# Reading a minibinder's interface with a bacterial nitrogen regulatory protein

The binder covers a patch of a bacterial nitrogen regulatory protein where two helices, a strand and neighboring loops meet. Leucines and other nonpolar side chains line this surface, with histidines, serines and charged groups among them. The 63-residue binder lays its first helix across it.

Target sequence: MTISALLSPDRIFIDTDISSKKRLLEFIANTVATQFDLSQVKLYNNLLDRERLGSTGLGKGFAIPHARLADLDITIACFIRLAQPVNFEAPDNQPVDLIFTIIIPENATDEHLEILSSLAKIFSQSEICDAIRKAGSGDEVARIIDLAEQ

Starting binder: MSDKKMMKIQAIIMQIIDEEDLFEEASKKFKGGNKKEVKKEIKKFVKILEELLEELIEILEED

All structures and binding changes here are computational predictions, not observations. Each variant is built on and compared with the incumbent, the best design so far, which is initially the starting binder. Edits always refer to binder residues.

## 1. Q15R and D18R

The binder's Gln15 hydrogen-bonds to the target's Ser117 and Leu113 backbone, while Asp18 forms a salt bridge with target Arg50 and hydrogen-bonds to His66 and His112. It seems from the prediction that Q15R with D18R is highly unfavorable to binding. No reliable pose emerges. Reversing the charge facing Arg50 plausibly turns attraction into repulsion, though either edit could be responsible.

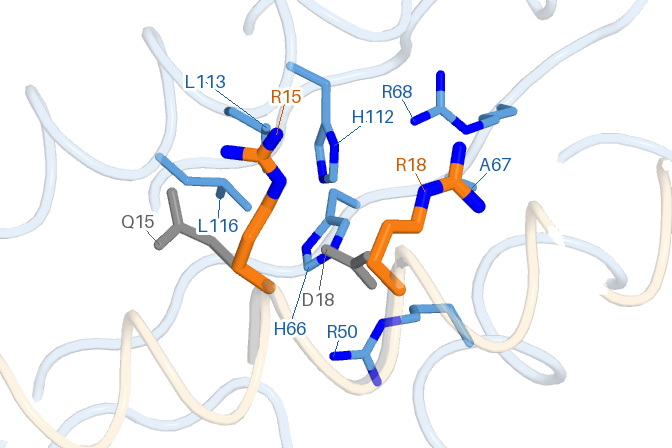
D18R and Q15R laid onto the earlier design's pose near target Arg50, His66 and Leu113, with old side chains gray, new ones orange and target residues blue. The close-ups each come from a single predicted structure, whose polar contacts are dashed; only those that persist from model to model count as bonds in the text.

## 2. K4L and Q15F

The binder's Lys4 rests against target Ser124, and Gln15 adds packing on Leu113 and Leu116 to its hydrogen bonds. This variant shows much poorer predicted binding. Its placement is uncertain, but a phenylalanine side chain cannot make glutamine's hydrogen bonds, which may contribute.

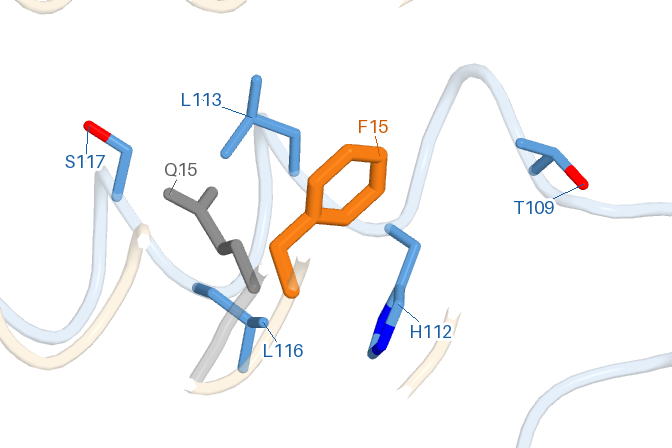
Q15F beside target Leu113, Leu116 and Ser117.

## 3. I17Q and E19D

The binder's Ile17 lies against target Leu53, and Glu19 against Leu113. In the model, this variant engages the target far less strongly than the incumbent does. It finds no convincing pose. A more polar residue at 17 and a shorter one at 19 may both cover these leucines poorly.

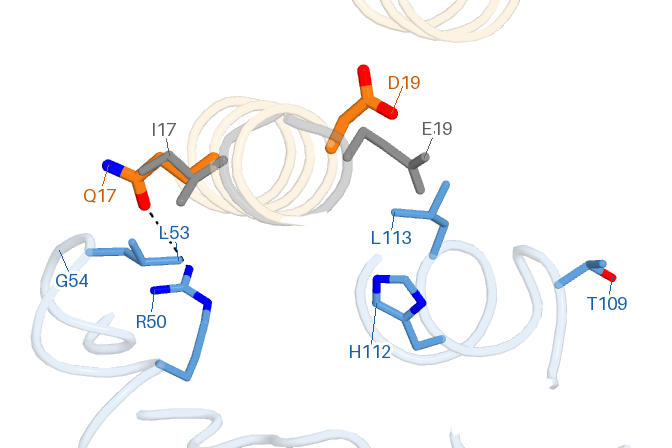
I17Q and E19D near target Leu53 and Leu113.

## 4. Q10N and E19R

The binder's Gln10 touches target Leu58 and Pro91, while Glu19 leans on Leu113. The variant is predicted to perform far worse than the incumbent. Both positions keep their packing, Asn10 gains a hydrogen bond to the target's Leu58 backbone, and Arg19 forms a salt bridge with target Asp110. The binder's Gln15 loses its bond to Ser117, but the contacts hardly explain so large a drop.

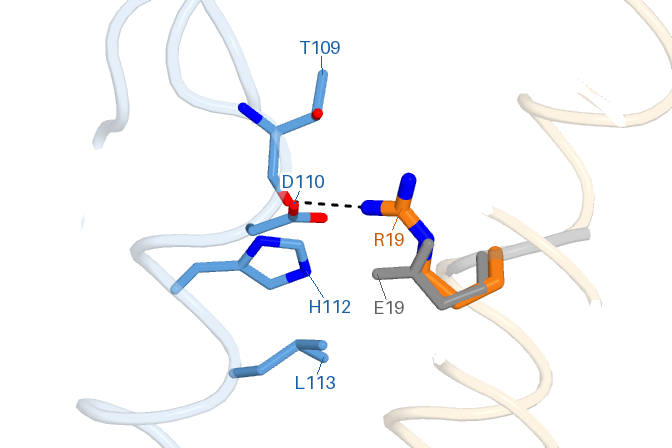
E19R near target Asp110 and Leu113.

## 5. Q15Y and D21W

Aromatic rings replace the binder's Gln15, partner of target Leu113 and Ser117, and Asp21, which touches Leu53. The computed effect on binding is strongly unfavorable. The model cannot place the variant with confidence. Arginine, phenylalanine and tyrosine at 15 have all appeared in much weaker variants, suggesting a site fitted to glutamine, although each came with another edit.

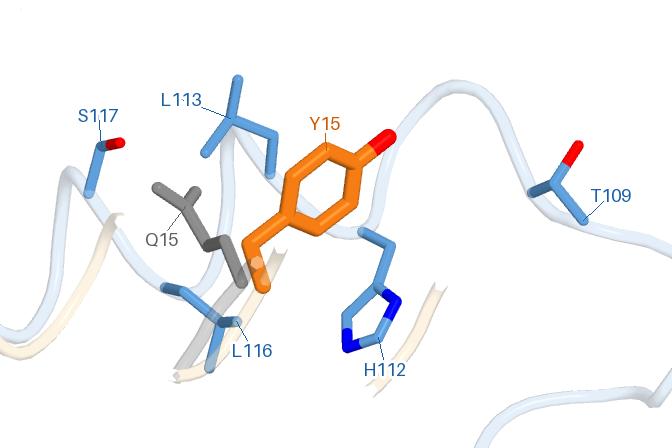
Q15Y beside target Leu113, Leu116 and Ser117.

## 6. M14N and I17D

The binder's Met14 reaches among target Thr56, Leu58, Ile64, His66 and Leu116, and Ile17 covers Leu53. The edited binder is predicted to underperform the incumbent badly. No dependable arrangement results. Asparagine and aspartate would probably give up water against these largely nonpolar surfaces with little in return.

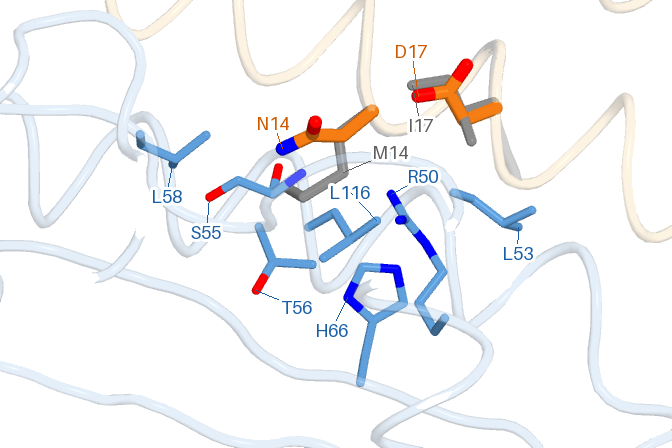
M14N and I17D laid onto the earlier design's pose, near target Leu53, Leu58 and Leu116.

## 7. M14F and E19F

Phenylalanines replace the binder's Met14, nestled by target Leu58 and Ile64, and Glu19, beside Leu113. In the prediction, the pair seems very unfavorable to binding. The pose is unresolved. Nonpolar character alone evidently does not suffice, and a rigid ring may not fit where flexible methionine does.

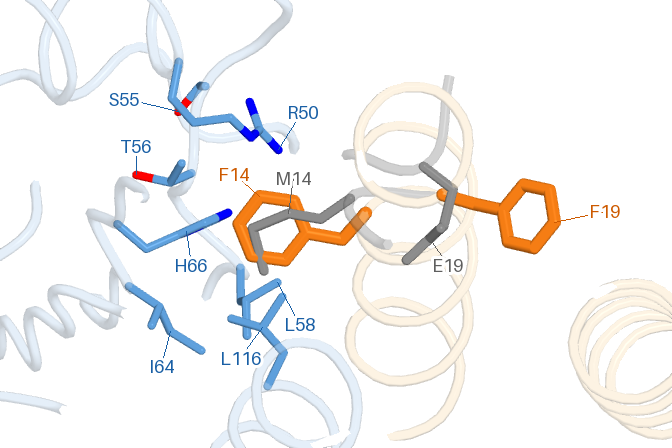
M14F and E19F, with target Leu58, Ile64, His66 and Leu116.

## 8. D18S and E19M

The binder's Asp18 ties together target Arg50, His66 and His112, and Glu19 contacts Leu113. The variant shows far poorer modelled binding. It has no trustworthy pose. Serine is short and neutral, so losing the salt bridge is a likely cost, though the methionine's share is unknown.

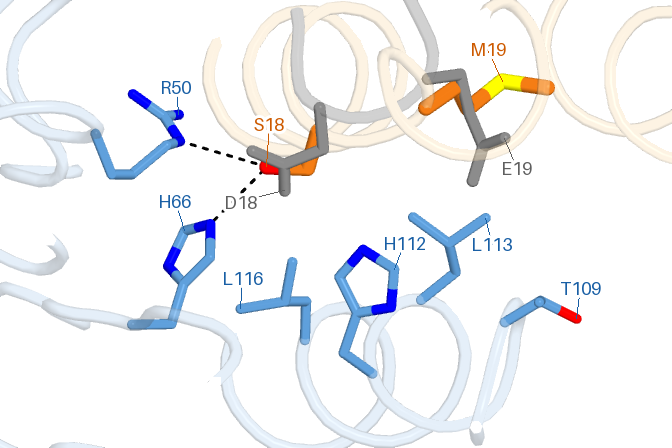
D18S and E19M near target Arg50, His66, His112 and Leu113.

## 9. D3E and I48R

The binder's Asp3 forms a salt bridge with target Lys60, while Ile48, on the second helix, only grazes Leu113. This variant is predicted to engage the target less strongly than the incumbent. Glu3 still touches Lys60 but loses the salt bridge, Arg48 remains peripheral, and the binder's Gln15 lets go of Ser117. Keeping a charge need not preserve its geometry.

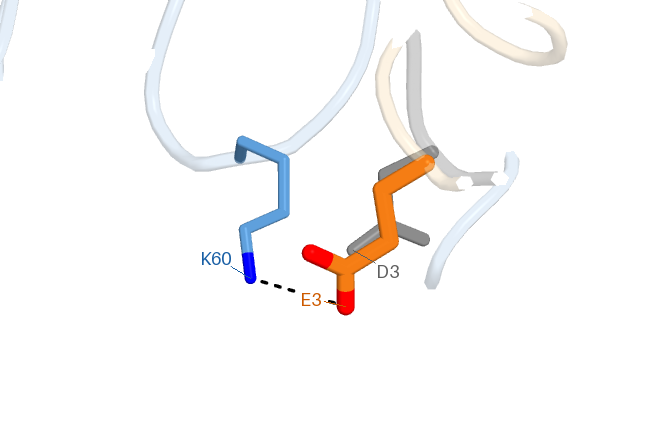
D3E beside target Lys60.

## 10. A11Y and M14Y

The binder's Ala11 and Met14 sit one helical turn apart, both against target Leu58. The double tyrosine variant performs far worse than the incumbent in the model. No clear binding mode appears. Two large rings may crowd the helix away from the target.

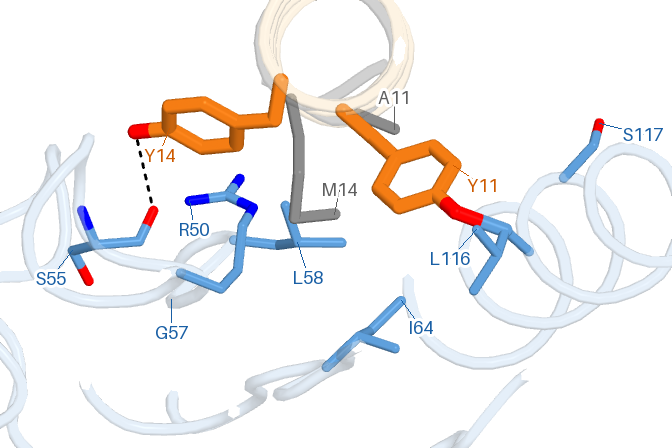
M14Y and A11Y near target Leu58, Ile64 and Leu116.

## 11. M7F and D21G

The binder's Met7 contacts target Leu58, Lys60, Phe62 and Ser124, and Asp21 meets Leu53. The predicted effect is unfavorable. Phe7 extends its reach to target Gly59, Ala120 and Phe123, but Gly21 makes no lasting contact. The binder's Asp3 loses Lys60, its Gln15 loses the bond to Leu113's backbone, and its Glu25 approaches the like-charged target Glu106. These costs may outweigh the added packing.

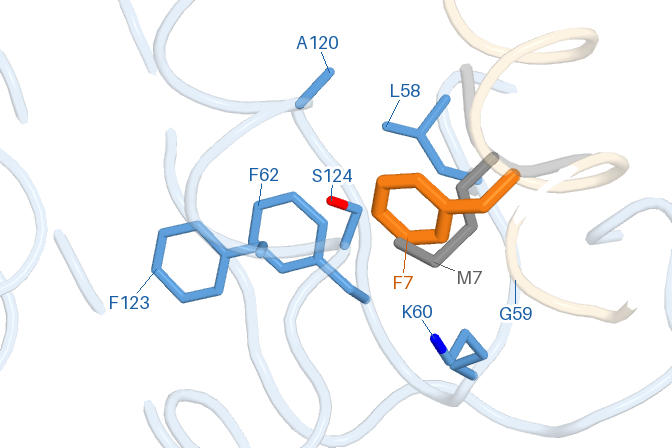
M7F among target Leu58, Phe62, Ala120 and Phe123.

## 12. K4G and M14R

The binder's Lys4 lies on target Ser124, and Met14 occupies the patch around Leu58, Ile64 and Leu116. The binder with these edits is expected to underperform the incumbent. Gly4 scarcely reaches Ser124. Arg14 hydrogen-bonds to the backbone of target Ser55 and Gly57, but of methionine's packing it keeps only Leu58. The new bonds may not repay that loss, and glycine may also loosen the helix.

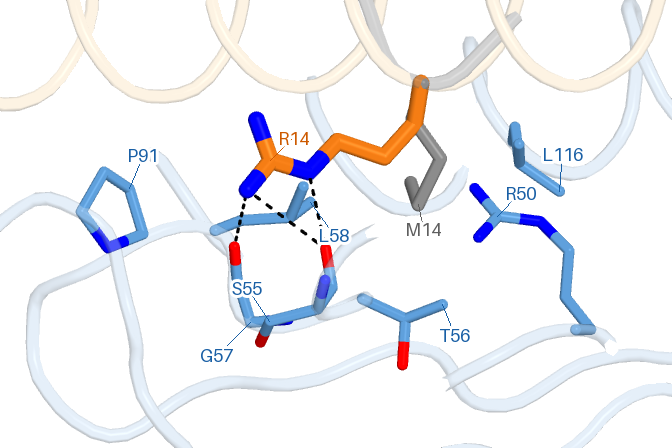
M14R near target Ser55, Gly57 and Leu58.

## 13. D3G and K4V

The binder's Asp3 and Lys4 meet target Lys60 and Ser124, respectively. Placed in the incumbent, these edits seem unfavorable to predicted binding. Both new residues merely brush their partners, the salt bridge disappears, and the binder's Gln15 again loses Ser117. This end of the helix probably helps hold the rest in position.

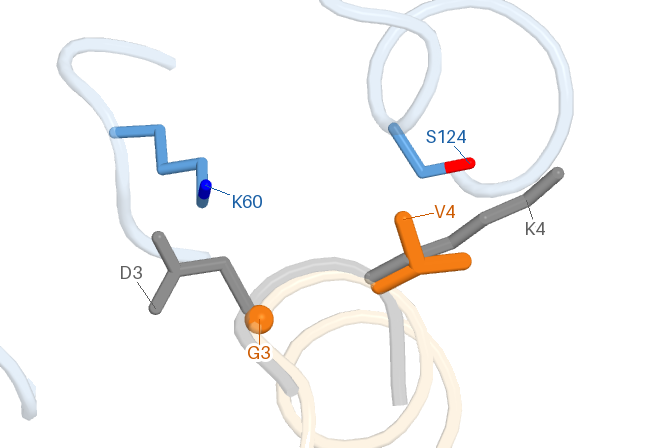
K4V and D3G near target Ser124 and Lys60.

## 14. A11V and M14V

The binder's Ala11 touches only target Leu58, whereas Met14 spreads from Thr56 and His66 to Leu116. The variant shows better predicted binding and becomes the incumbent. Val11 packs against target Leu58, Leu116 and Ala120. Val14 gives up methionine's packing, but its backbone hydrogen-bonds to target Arg50. The binder's Met7 gains Ala120, while its Gln15 leaves Leu116. Shifting bulk from 14 to 11 may seat the helix better, though neither edit is tested alone.

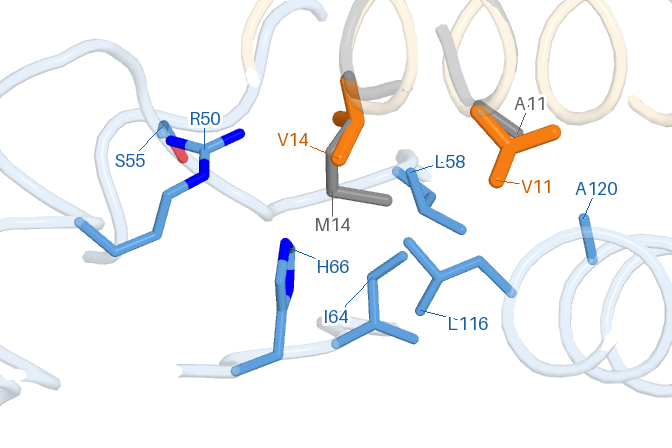
M14V and A11V near target Arg50, Leu58, Leu116 and Ala120.

## 15. Q10M and I17F

In the new incumbent, Gln10 touches target Leu58 and Pro91, and Ile17 contacts Arg50 and Leu53. This variant is modelled as engaging the target much less strongly. Its pose is uncertain, leaving no contacts to explain the result. Possibly the ring at 17 crowds Arg50, or position 10 needs a polar group.

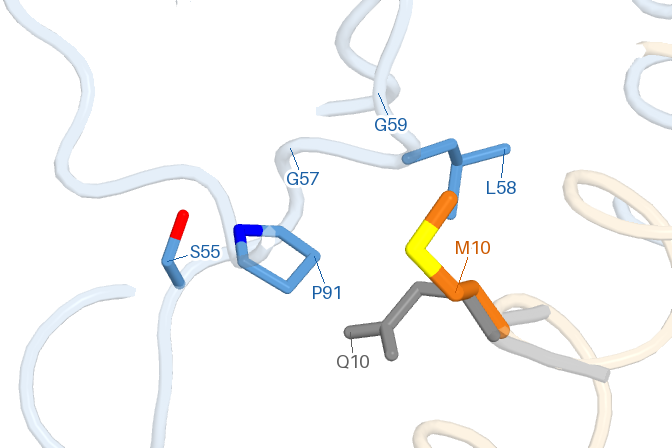
Q10M laid onto the earlier design's pose, near target Leu58 and Pro91.

## 16. M7G and V11A

The binder's Met7 now packs against target Leu58, Phe62, Ala120, Phe123 and Ser124, with Val11 alongside on Leu58, Leu116 and Ala120. The variant is predicted to perform far worse than the incumbent. The model settles on no firm pose. Trimming both side chains, with position 14 already shortened, probably leaves too little nonpolar contact.

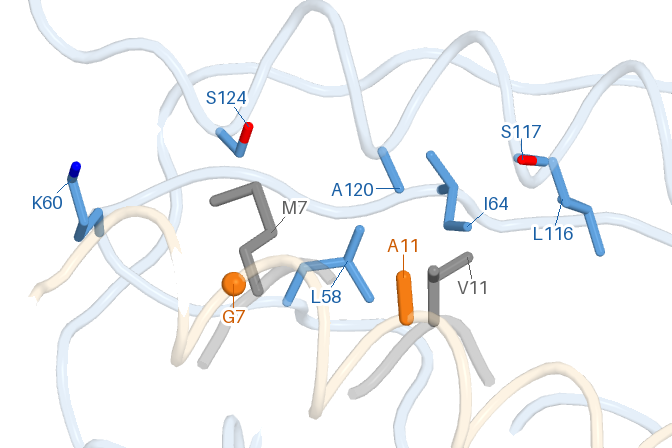
M7G and V11A near target Leu58, Leu116 and Ala120.

## 17. Q10N and E50K

The binder's Gln10 rests on target Leu58 and Pro91, while its Glu50, on the second helix, has no stable target contact. The computed effect is favorable, and this variant becomes the incumbent. Asn10 keeps the packing and adds a hydrogen bond to Leu58's backbone, while Lys50 makes no persistent contact. That bond is a tempting explanation, but it also forms in the much weaker variant 4, with a different companion edit and background. An indirect effect of the charge reversal remains possible.

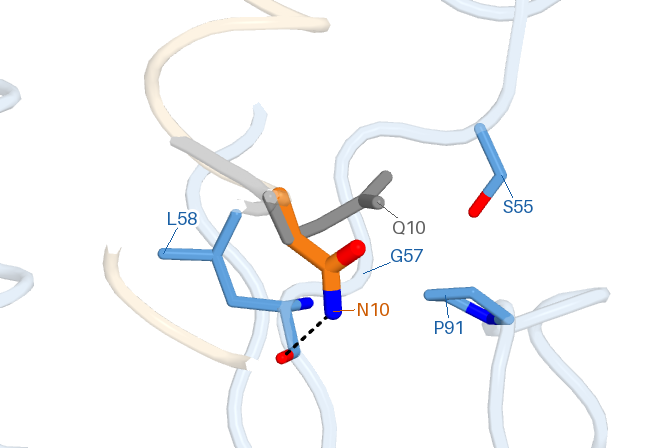
Q10N beside target Leu58 and Pro91.

## The resulting design

The best design overall is variant 17, carrying Q10N, A11V, M14V and E50K. It has a confidently modelled interface and is predicted to bind far better than the starting binder.

Final binder: MSDKKMMKINVIIVQIIDEEDLFEEASKKFKGGNKKEVKKEIKKFVKILKELLEELIEILEED

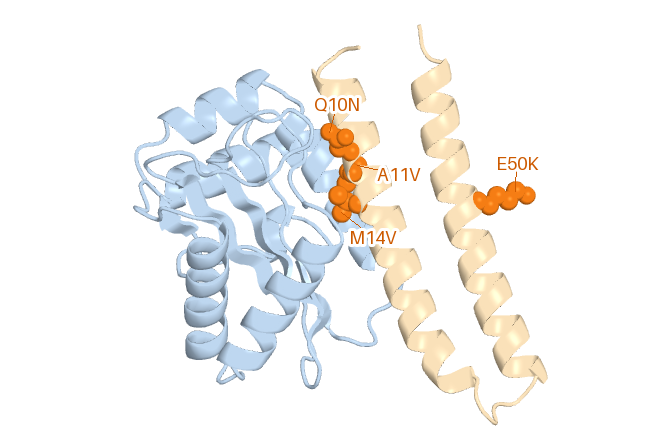
The whole final complex, with the target pale blue, the binder pale orange and side chains that differ from the start as orange spheres.

## What this target wants

The predictions favor a helix with well-fitted nonpolar side chains: Met7 and Val11 over the target's Leu58 and Ala120, a compact Val14 paired with Val11, and Ile17 against Leu53.

They also favor precisely placed polar groups. The binder's Asp3 pairs with target Lys60, Gln15 bonds to Ser117 and the Leu113 backbone, and Asp18 meets Arg50 and His66. Asn10 can reach the Leu58 backbone, though its benefit is not isolated. The binder's Lys4, Glu19 and Asp21 are worth retaining at the edges, since no variant replacing them improves predicted binding.

The predictions argue against aromatic rings at 11, 14, 15 and 17, polar replacements at 14 and 17, glycine at contact positions, and removal of the acid at 18. Because every variant carries paired edits, these preferences are inferences, best supported where several variants agree.